Substitutions in a minibinder against an ArsR/SmtB family transcription factor

The target is an ArsR/SmtB family transcription factor from Alphaproteobacteria.

Target sequence: MMSPESMDAVFQALASATRREMLDIVRNDPGLSVGAVAQRFDVSRVAVMRHLSVLEEAGLIISDKRGRTRHLYMNAVPIQMIHDRWSSEYSGLWAGRMLDIKHLAEQRRAREGRDDEAETDAQKTGEPS

Starting binder: MKTNEEARKILEERIKILEKYNPKFAKAFAERRSDFLEKYGDELSDYLEEFENEFEALLIIAKQ

Modelled complex:
Amino acid sequence: MMSPESMDAVFQALASATRREMLDIVRNDPGLSVGAVAQRFDVSRVAVMRHLSVLEEAGLIISDKRGRTRHLYMNAVPIQMIHDRWSSEYSGLWAGRMLDIKHLAEQRRAREGRDDEAETDAQKTGEPS
Amino acid sequence: MKTNEEARKILEERIKILEKYNPKFAKAFAERRSDFLEKYGDELSDYLEEFENEFEALLIIAKQ
């Protein structure tokens, strides 16, 4: 039984183009090492590891450590579970999930107001709104 | 660089795509867009990437 928190983790993991690409790479080449995945991206290995951690926490990637090398496999079960349950009772939970972009806009507006008042501090970013 | 009108057209097309796979997902996405437009419609293009990311996540699940 998937909790609302686990379902949110899956949606958050899938709401990144980089993470979707990582999933596609691993799905198409099961057992690929972390290093091999990292070679496909023009970002630091730390950033790759952070993305992979999000995918693992969502249950979408399973790692198998063999010696010093971690081999990656995609697990589609969390996606299948959401699909199977969405049609009946998760419409309301989806509405809460669907409001994340609204919350982002609200946070951005609040941050801009806070940046104006906190300009006396470390908020000399130079980022226009 | 999309205008708000261009962003609205893009999201309407995303809704139509989702309808092909799961009408409930399409309805939920459309309601989210409408709720966002109610207060932040003049900023829609600024958040188009976020909406596209959510669309792609929904599409992956809907295609199961």

All structures and binding effects described here are computed predictions, not experimental measurements.

Trial 1. The starting binder, our first reference, receives F25Y and F51T. F25, in helix 2, rests against target W86, and F51, in helix 3, against target I101. The variant is predicted to hold the target far more loosely, and no reliable complex emerges. Adding hydroxyl groups at two nonpolar contacts may be costly.

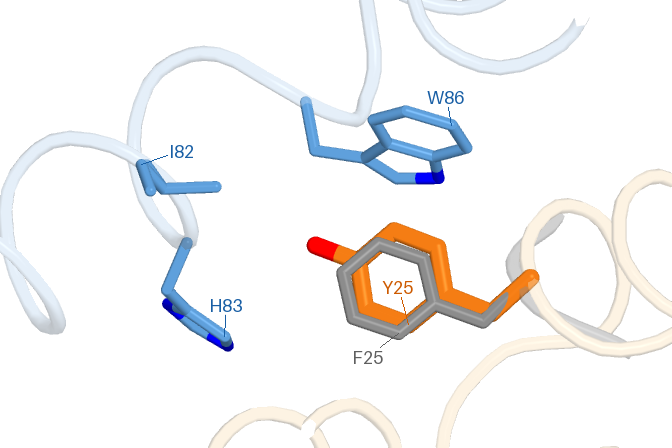
Binder F25Y beside target I82, H83 and W86, with the old side chain gray, the new one orange and target residues blue. Here and below, any dashes link polar atoms that lie close in one sampled model; the text goes by what most predictions agree on, which may be fewer bonds.

Trial 2. D35N and K39Y alter a loop where D35 forms a salt bridge with target K102 and K39 grazes target R109. Predicted binding is much weaker, and the binder's placement is uncertain. Neutral asparagine cannot keep the salt bridge, but the tyrosine could equally be responsible.

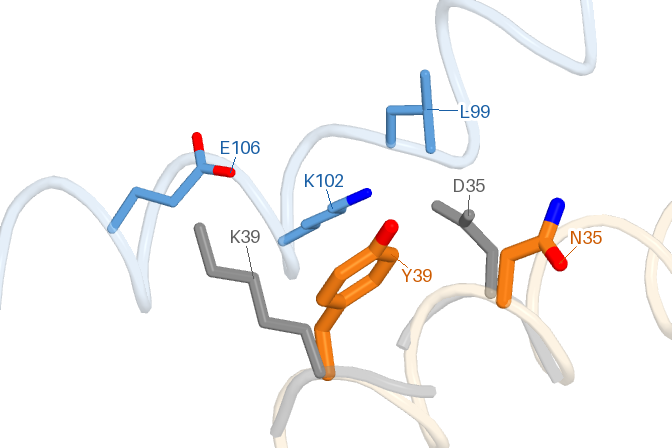
Binder D35N and K39Y with target L99, K102 and E106.

Trial 3. N22D changes a loop residue that brushes target W86, while E56D shortens a helix 3 residue lying against target R20. Modelled binding is severely impaired, with no dependable pose. Aspartate favors helices less than glutamate does and may reach the arginine poorly; the new charge at 22 is another suspect.

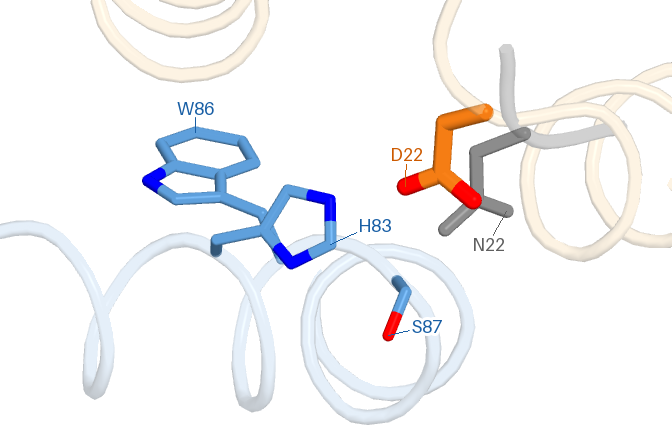
Binder N22D with target H83, W86 and S87.

Trial 4. Consider F51L and L58F in helix 3, where F51 meets target I101 and L58 only skims target F11 and M98. Predicted affinity is raised, and the variant becomes the reference. L51 keeps its contact, while F58 settles against target F11 and W94, plausibly filling an aromatic patch better than leucine. Elsewhere, the binder gains contacts with target R108 and loses the D35 salt bridge.

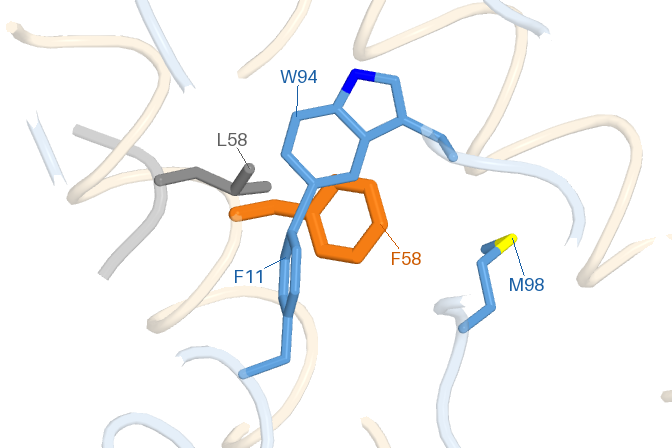
Binder L58F with target F11, W94 and M98.

Trial 5. Y40W enlarges a loop residue touching target K102, and E43L replaces a helix 3 residue with no steady partner. The variant is predicted to underperform the reference badly, and it finds no convincing pose. The larger ring may fit poorly, or leucine may leave nonpolar surface exposed.

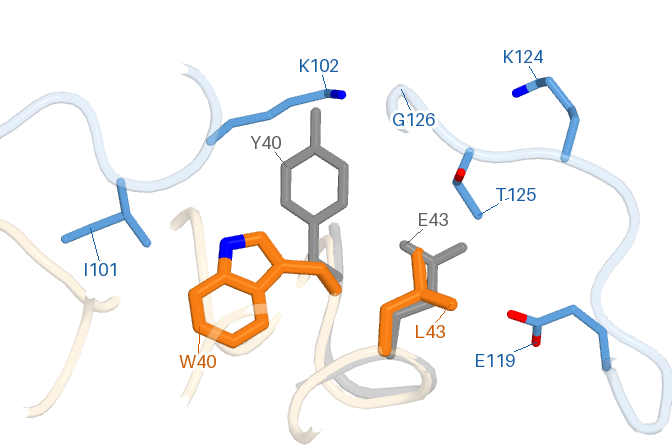
Binder Y40W and E43L with target residues including I101 and K102.

Trial 6. D35E lengthens a residue now lacking stable target contact, and E56Q removes the charge beside target R20. The computed interaction is weakened. E35 finds no partner, Q56 still lies against the arginine, and several other contacts rearrange. Lost electrostatic attraction at 56 is a reasonable, though unproven, explanation.

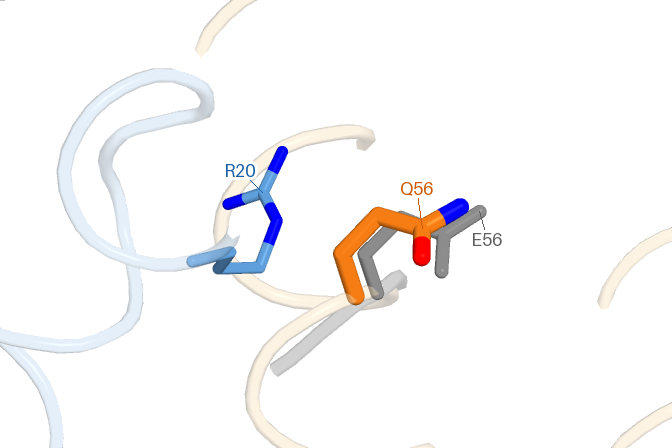
Binder E56Q with target R20.

Trial 7. E49Y and E50K replace two helix 3 glutamates that form salt bridges with target R108; E50 also touches target I101, L104 and A105. The predicted hold is far looser, and no trustworthy complex forms. Removing both acids and placing a positive charge near an arginine probably accounts for this.

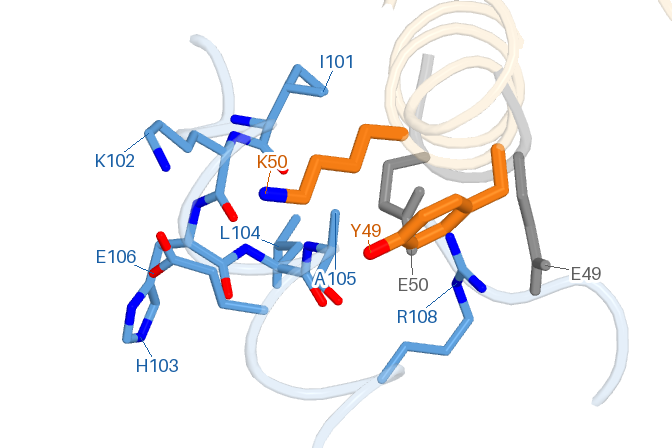
Binder E49Y and E50K with target I101, L104, A105 and R108.

Trial 8. F25A removes a ring lying against target W86 and W94, while D35E again lengthens the unengaged loop residue. The variant is predicted to bind about as strongly as the reference, which is retained. A25 still touches target W86, and E35 reaches target M98. The ring appears dispensable, unless the glutamate compensates for it.

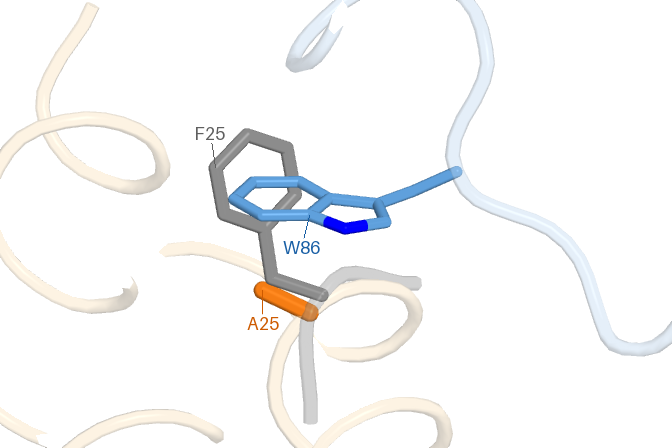
Binder F25A with target W86.

Trial 9. E43Y and D46Q remove two acids from helix 3. E43 has no lasting partner, whereas D46 makes backbone hydrogen bonds with target R108 and R109 and sits near the like-charged target D116. Predicted binding is greatly impaired, with no settled pose. Any relief of repulsion seems insufficient, and the contacts offer no clear cause.

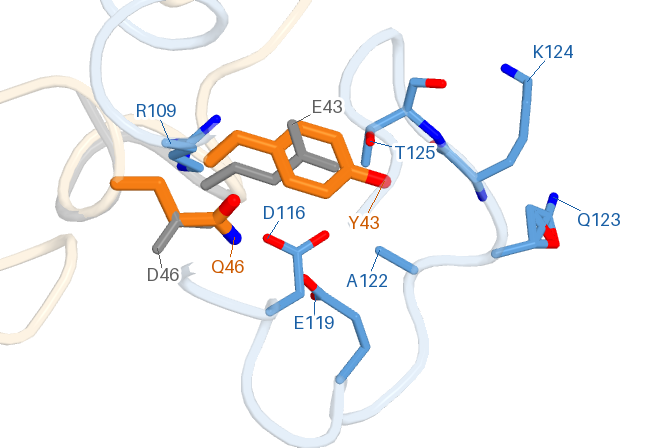
Binder E43Y and D46Q with target residues including R109, D116 and E119.

Trial 10. Take I61M and Q64L. I61, late in helix 3, nestles among target F11, L14, I82 and H83, and terminal Q64 touches target I79 and H83. Computed affinity is sharply lowered, and the pose is unresolved. Flexible methionine may fill the site less snugly than branched isoleucine, or the terminus may need a polar residue.

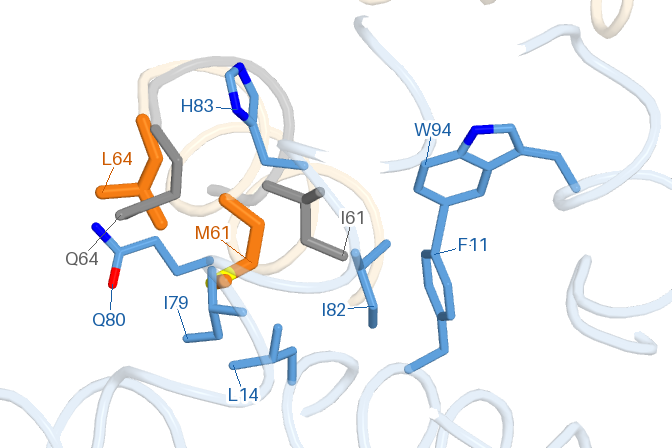
Binder I61M and Q64L with target F11, L14, I79, I82 and H83.

Trial 11. F25A, removing the ring beside target W86 and W94, is paired with E54Y. E54, in helix 3, touches target L99 and I101 and hydrogen-bonds to the former's backbone. The variant outperforms the reference in prediction and replaces it. A25 still meets target W86, while Y54 lightly touches target F11 and A15. Trial 8 hints that tyrosine supplies the gain, though such slight contacts hardly explain it.

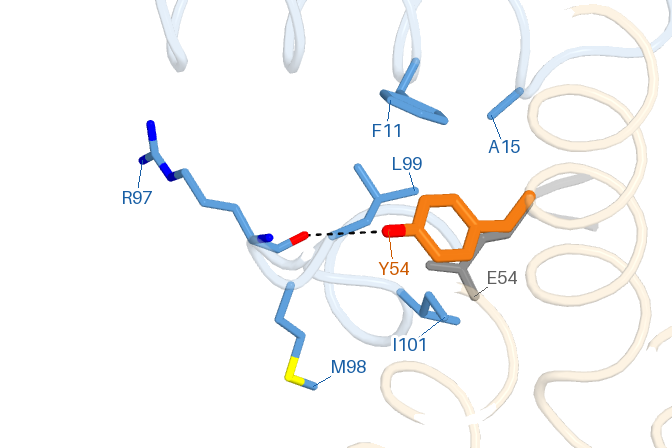
Binder E54Y with target F11, A15, L99 and I101.

Trial 12. K24G removes a helix 2 side chain that grazes target W86, and D35E changes a residue that grazes target M98. The modelled interaction is strengthened, making this the reference. G24 stays near the tryptophan, E35 has no steady partner, and binder N22 gains a hydrogen bond to target S87. Removing lysine may let this end of the helix approach more closely.

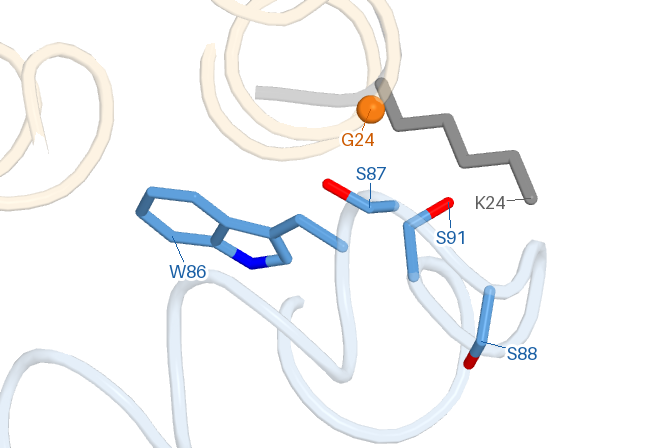
Binder K24G with target W86, S87, S88 and S91.

Trial 13. N53Y and Q64Y replace two amides. N53, in helix 3, touches target A15 and hydrogen-bonds to target R20, while Q64 meets target I79, Q80 and H83. The binder is expected to hold on much more loosely, and it cannot be placed reliably. Bulky rings may crowd these sites or break the hydrogen bond.

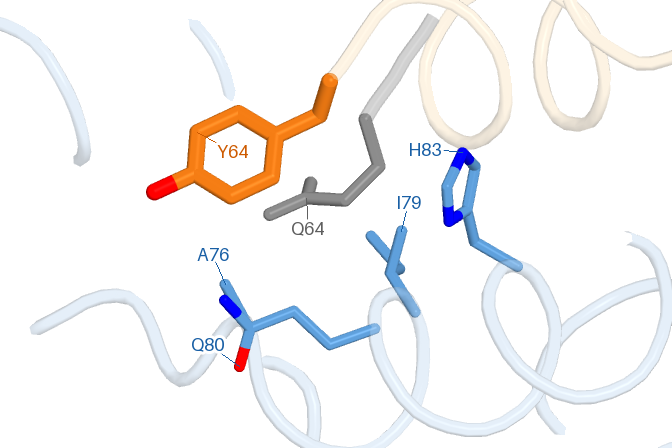
Binder Q64Y with target A76, I79, Q80 and H83.

Trial 14. E35V changes the unpartnered loop residue, and A57V enlarges a helix 3 residue facing target L14. Predicted binding is far weaker. V35 remains unengaged and V57 adds contact with target F11, but binder E56 loses target R20. Valine at 57 may wedge the helix out of position, so an added contact need not help.

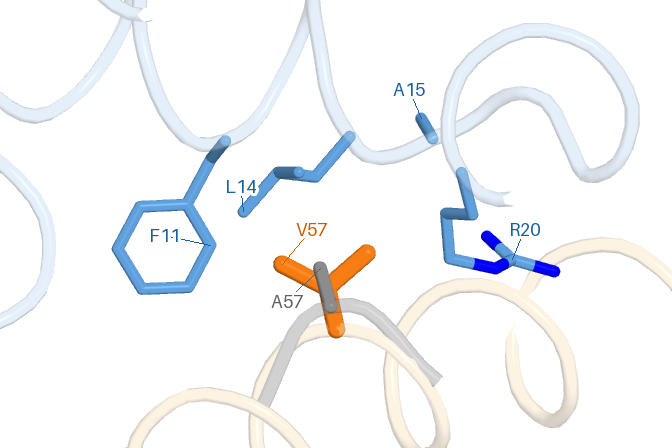
Binder A57V with target F11, L14, A15 and R20.

Trial 15. Y54E and F58M remove two rings: Y54 now lies against target F11 and I101, and F58 against target F11 and W86. Modelled binding is heavily impaired, with no credible pose. Losing both aromatic partners of target F11 is a likely cause, although their separate contributions are unknown.

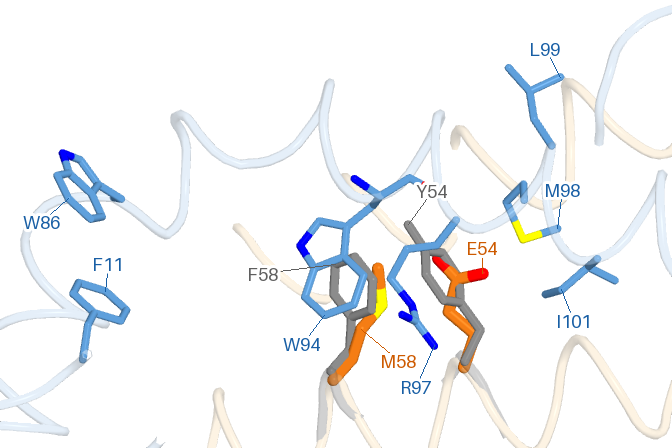
Binder Y54E and F58M with target F11, W86, W94 and I101.

Trial 16. Consider R32E and D46E. R32, in helix 2, lies along target A95, G96 and M98, and D46 makes a backbone hydrogen bond with target R109. Predicted affinity is greatly lowered, and the binding position is uncertain. Charge reversal is the more drastic change, but these contacts do not explain the loss.

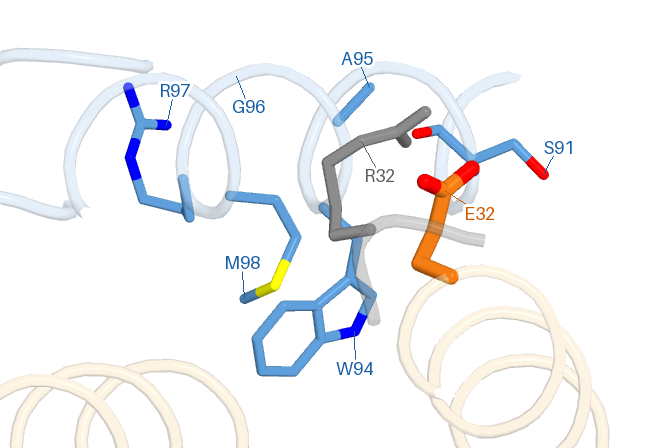
Binder R32E with target A95, G96 and M98.

Trial 17. Y40E replaces the loop residue touching target K102, and G41P changes the start of helix 3, which has no steady target contact. The variant is computed to outperform the reference and is carried forward. Neither new residue engages the target, yet the pose shifts and binder R32 forms a salt bridge with target D8. Proline may stiffen the helix start, with glutamate suiting an exposed loop.

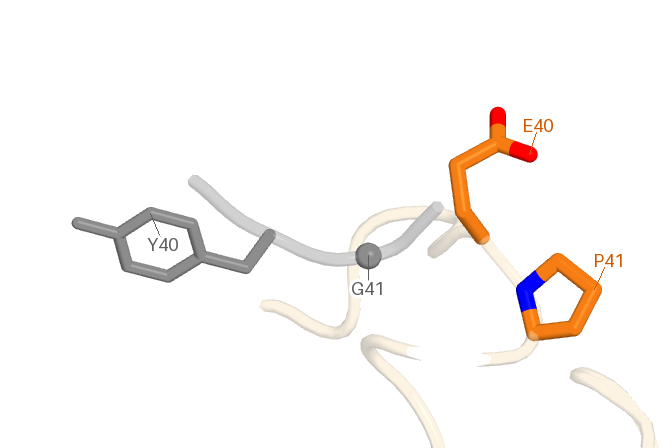
Binder Y40E and G41P, with no target residue close enough to draw.

Trial 18. K27I changes a helix 2 residue without a stable partner, while I61T alters one surrounded by target F11, L14, I79, I82, H83 and W86. The predicted interaction is greatly weakened, leaving no well-defined complex. Threonine is probably too small and polar for this pocket, although exposed isoleucine at 27 may contribute.

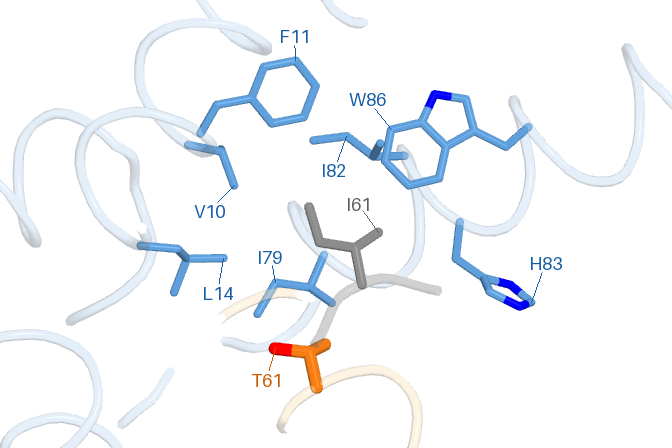
Binder I61T with target F11, L14, I79, I82, H83 and W86.

The best design is that of trial 17, carrying K24G, F25A, D35E, Y40E, G41P, F51L, E54Y and L58F. Its interface is modelled with confidence, and its predicted binding far exceeds that of the starting binder.

Final binder: MKTNEEARKILEERIKILEKYNPGAAKAFAERRSEFLEKEPDELSDYLEELENYFEAFLIIAKQ

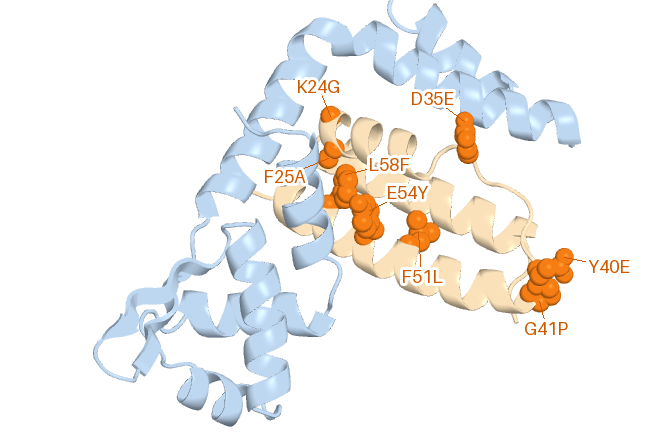
The final complex, with the target pale blue, the binder pale orange and substituted side chains as orange spheres.

The predictions favor a binder whose helix 3 covers the largely nonpolar surface around target F11, L14, I79, I82 and W86. That means branched, hydrophobic I61 at the center, aromatic Y54 and F58 against target F11, and small A57 against target L14. At the edges, binder N53 and acidic E56 meet target R20, and Q64 meets target Q80 and H83.

In and just before helix 2, the predictions favor small residues at binder positions 24 and 25 near target W86, N22 as a hydrogen-bond partner for target S87, and positive R32 opposite target D8. The early contacts with target I101 to R109 are absent from the final interface.

They disfavor bulk at binder positions 53, 57 and 64, methionine or threonine at 61, loss of the rings at 54 and 58, and loss of the charges at 32 and 56. Since substitutions were always made in pairs, each single-position preference remains an inference.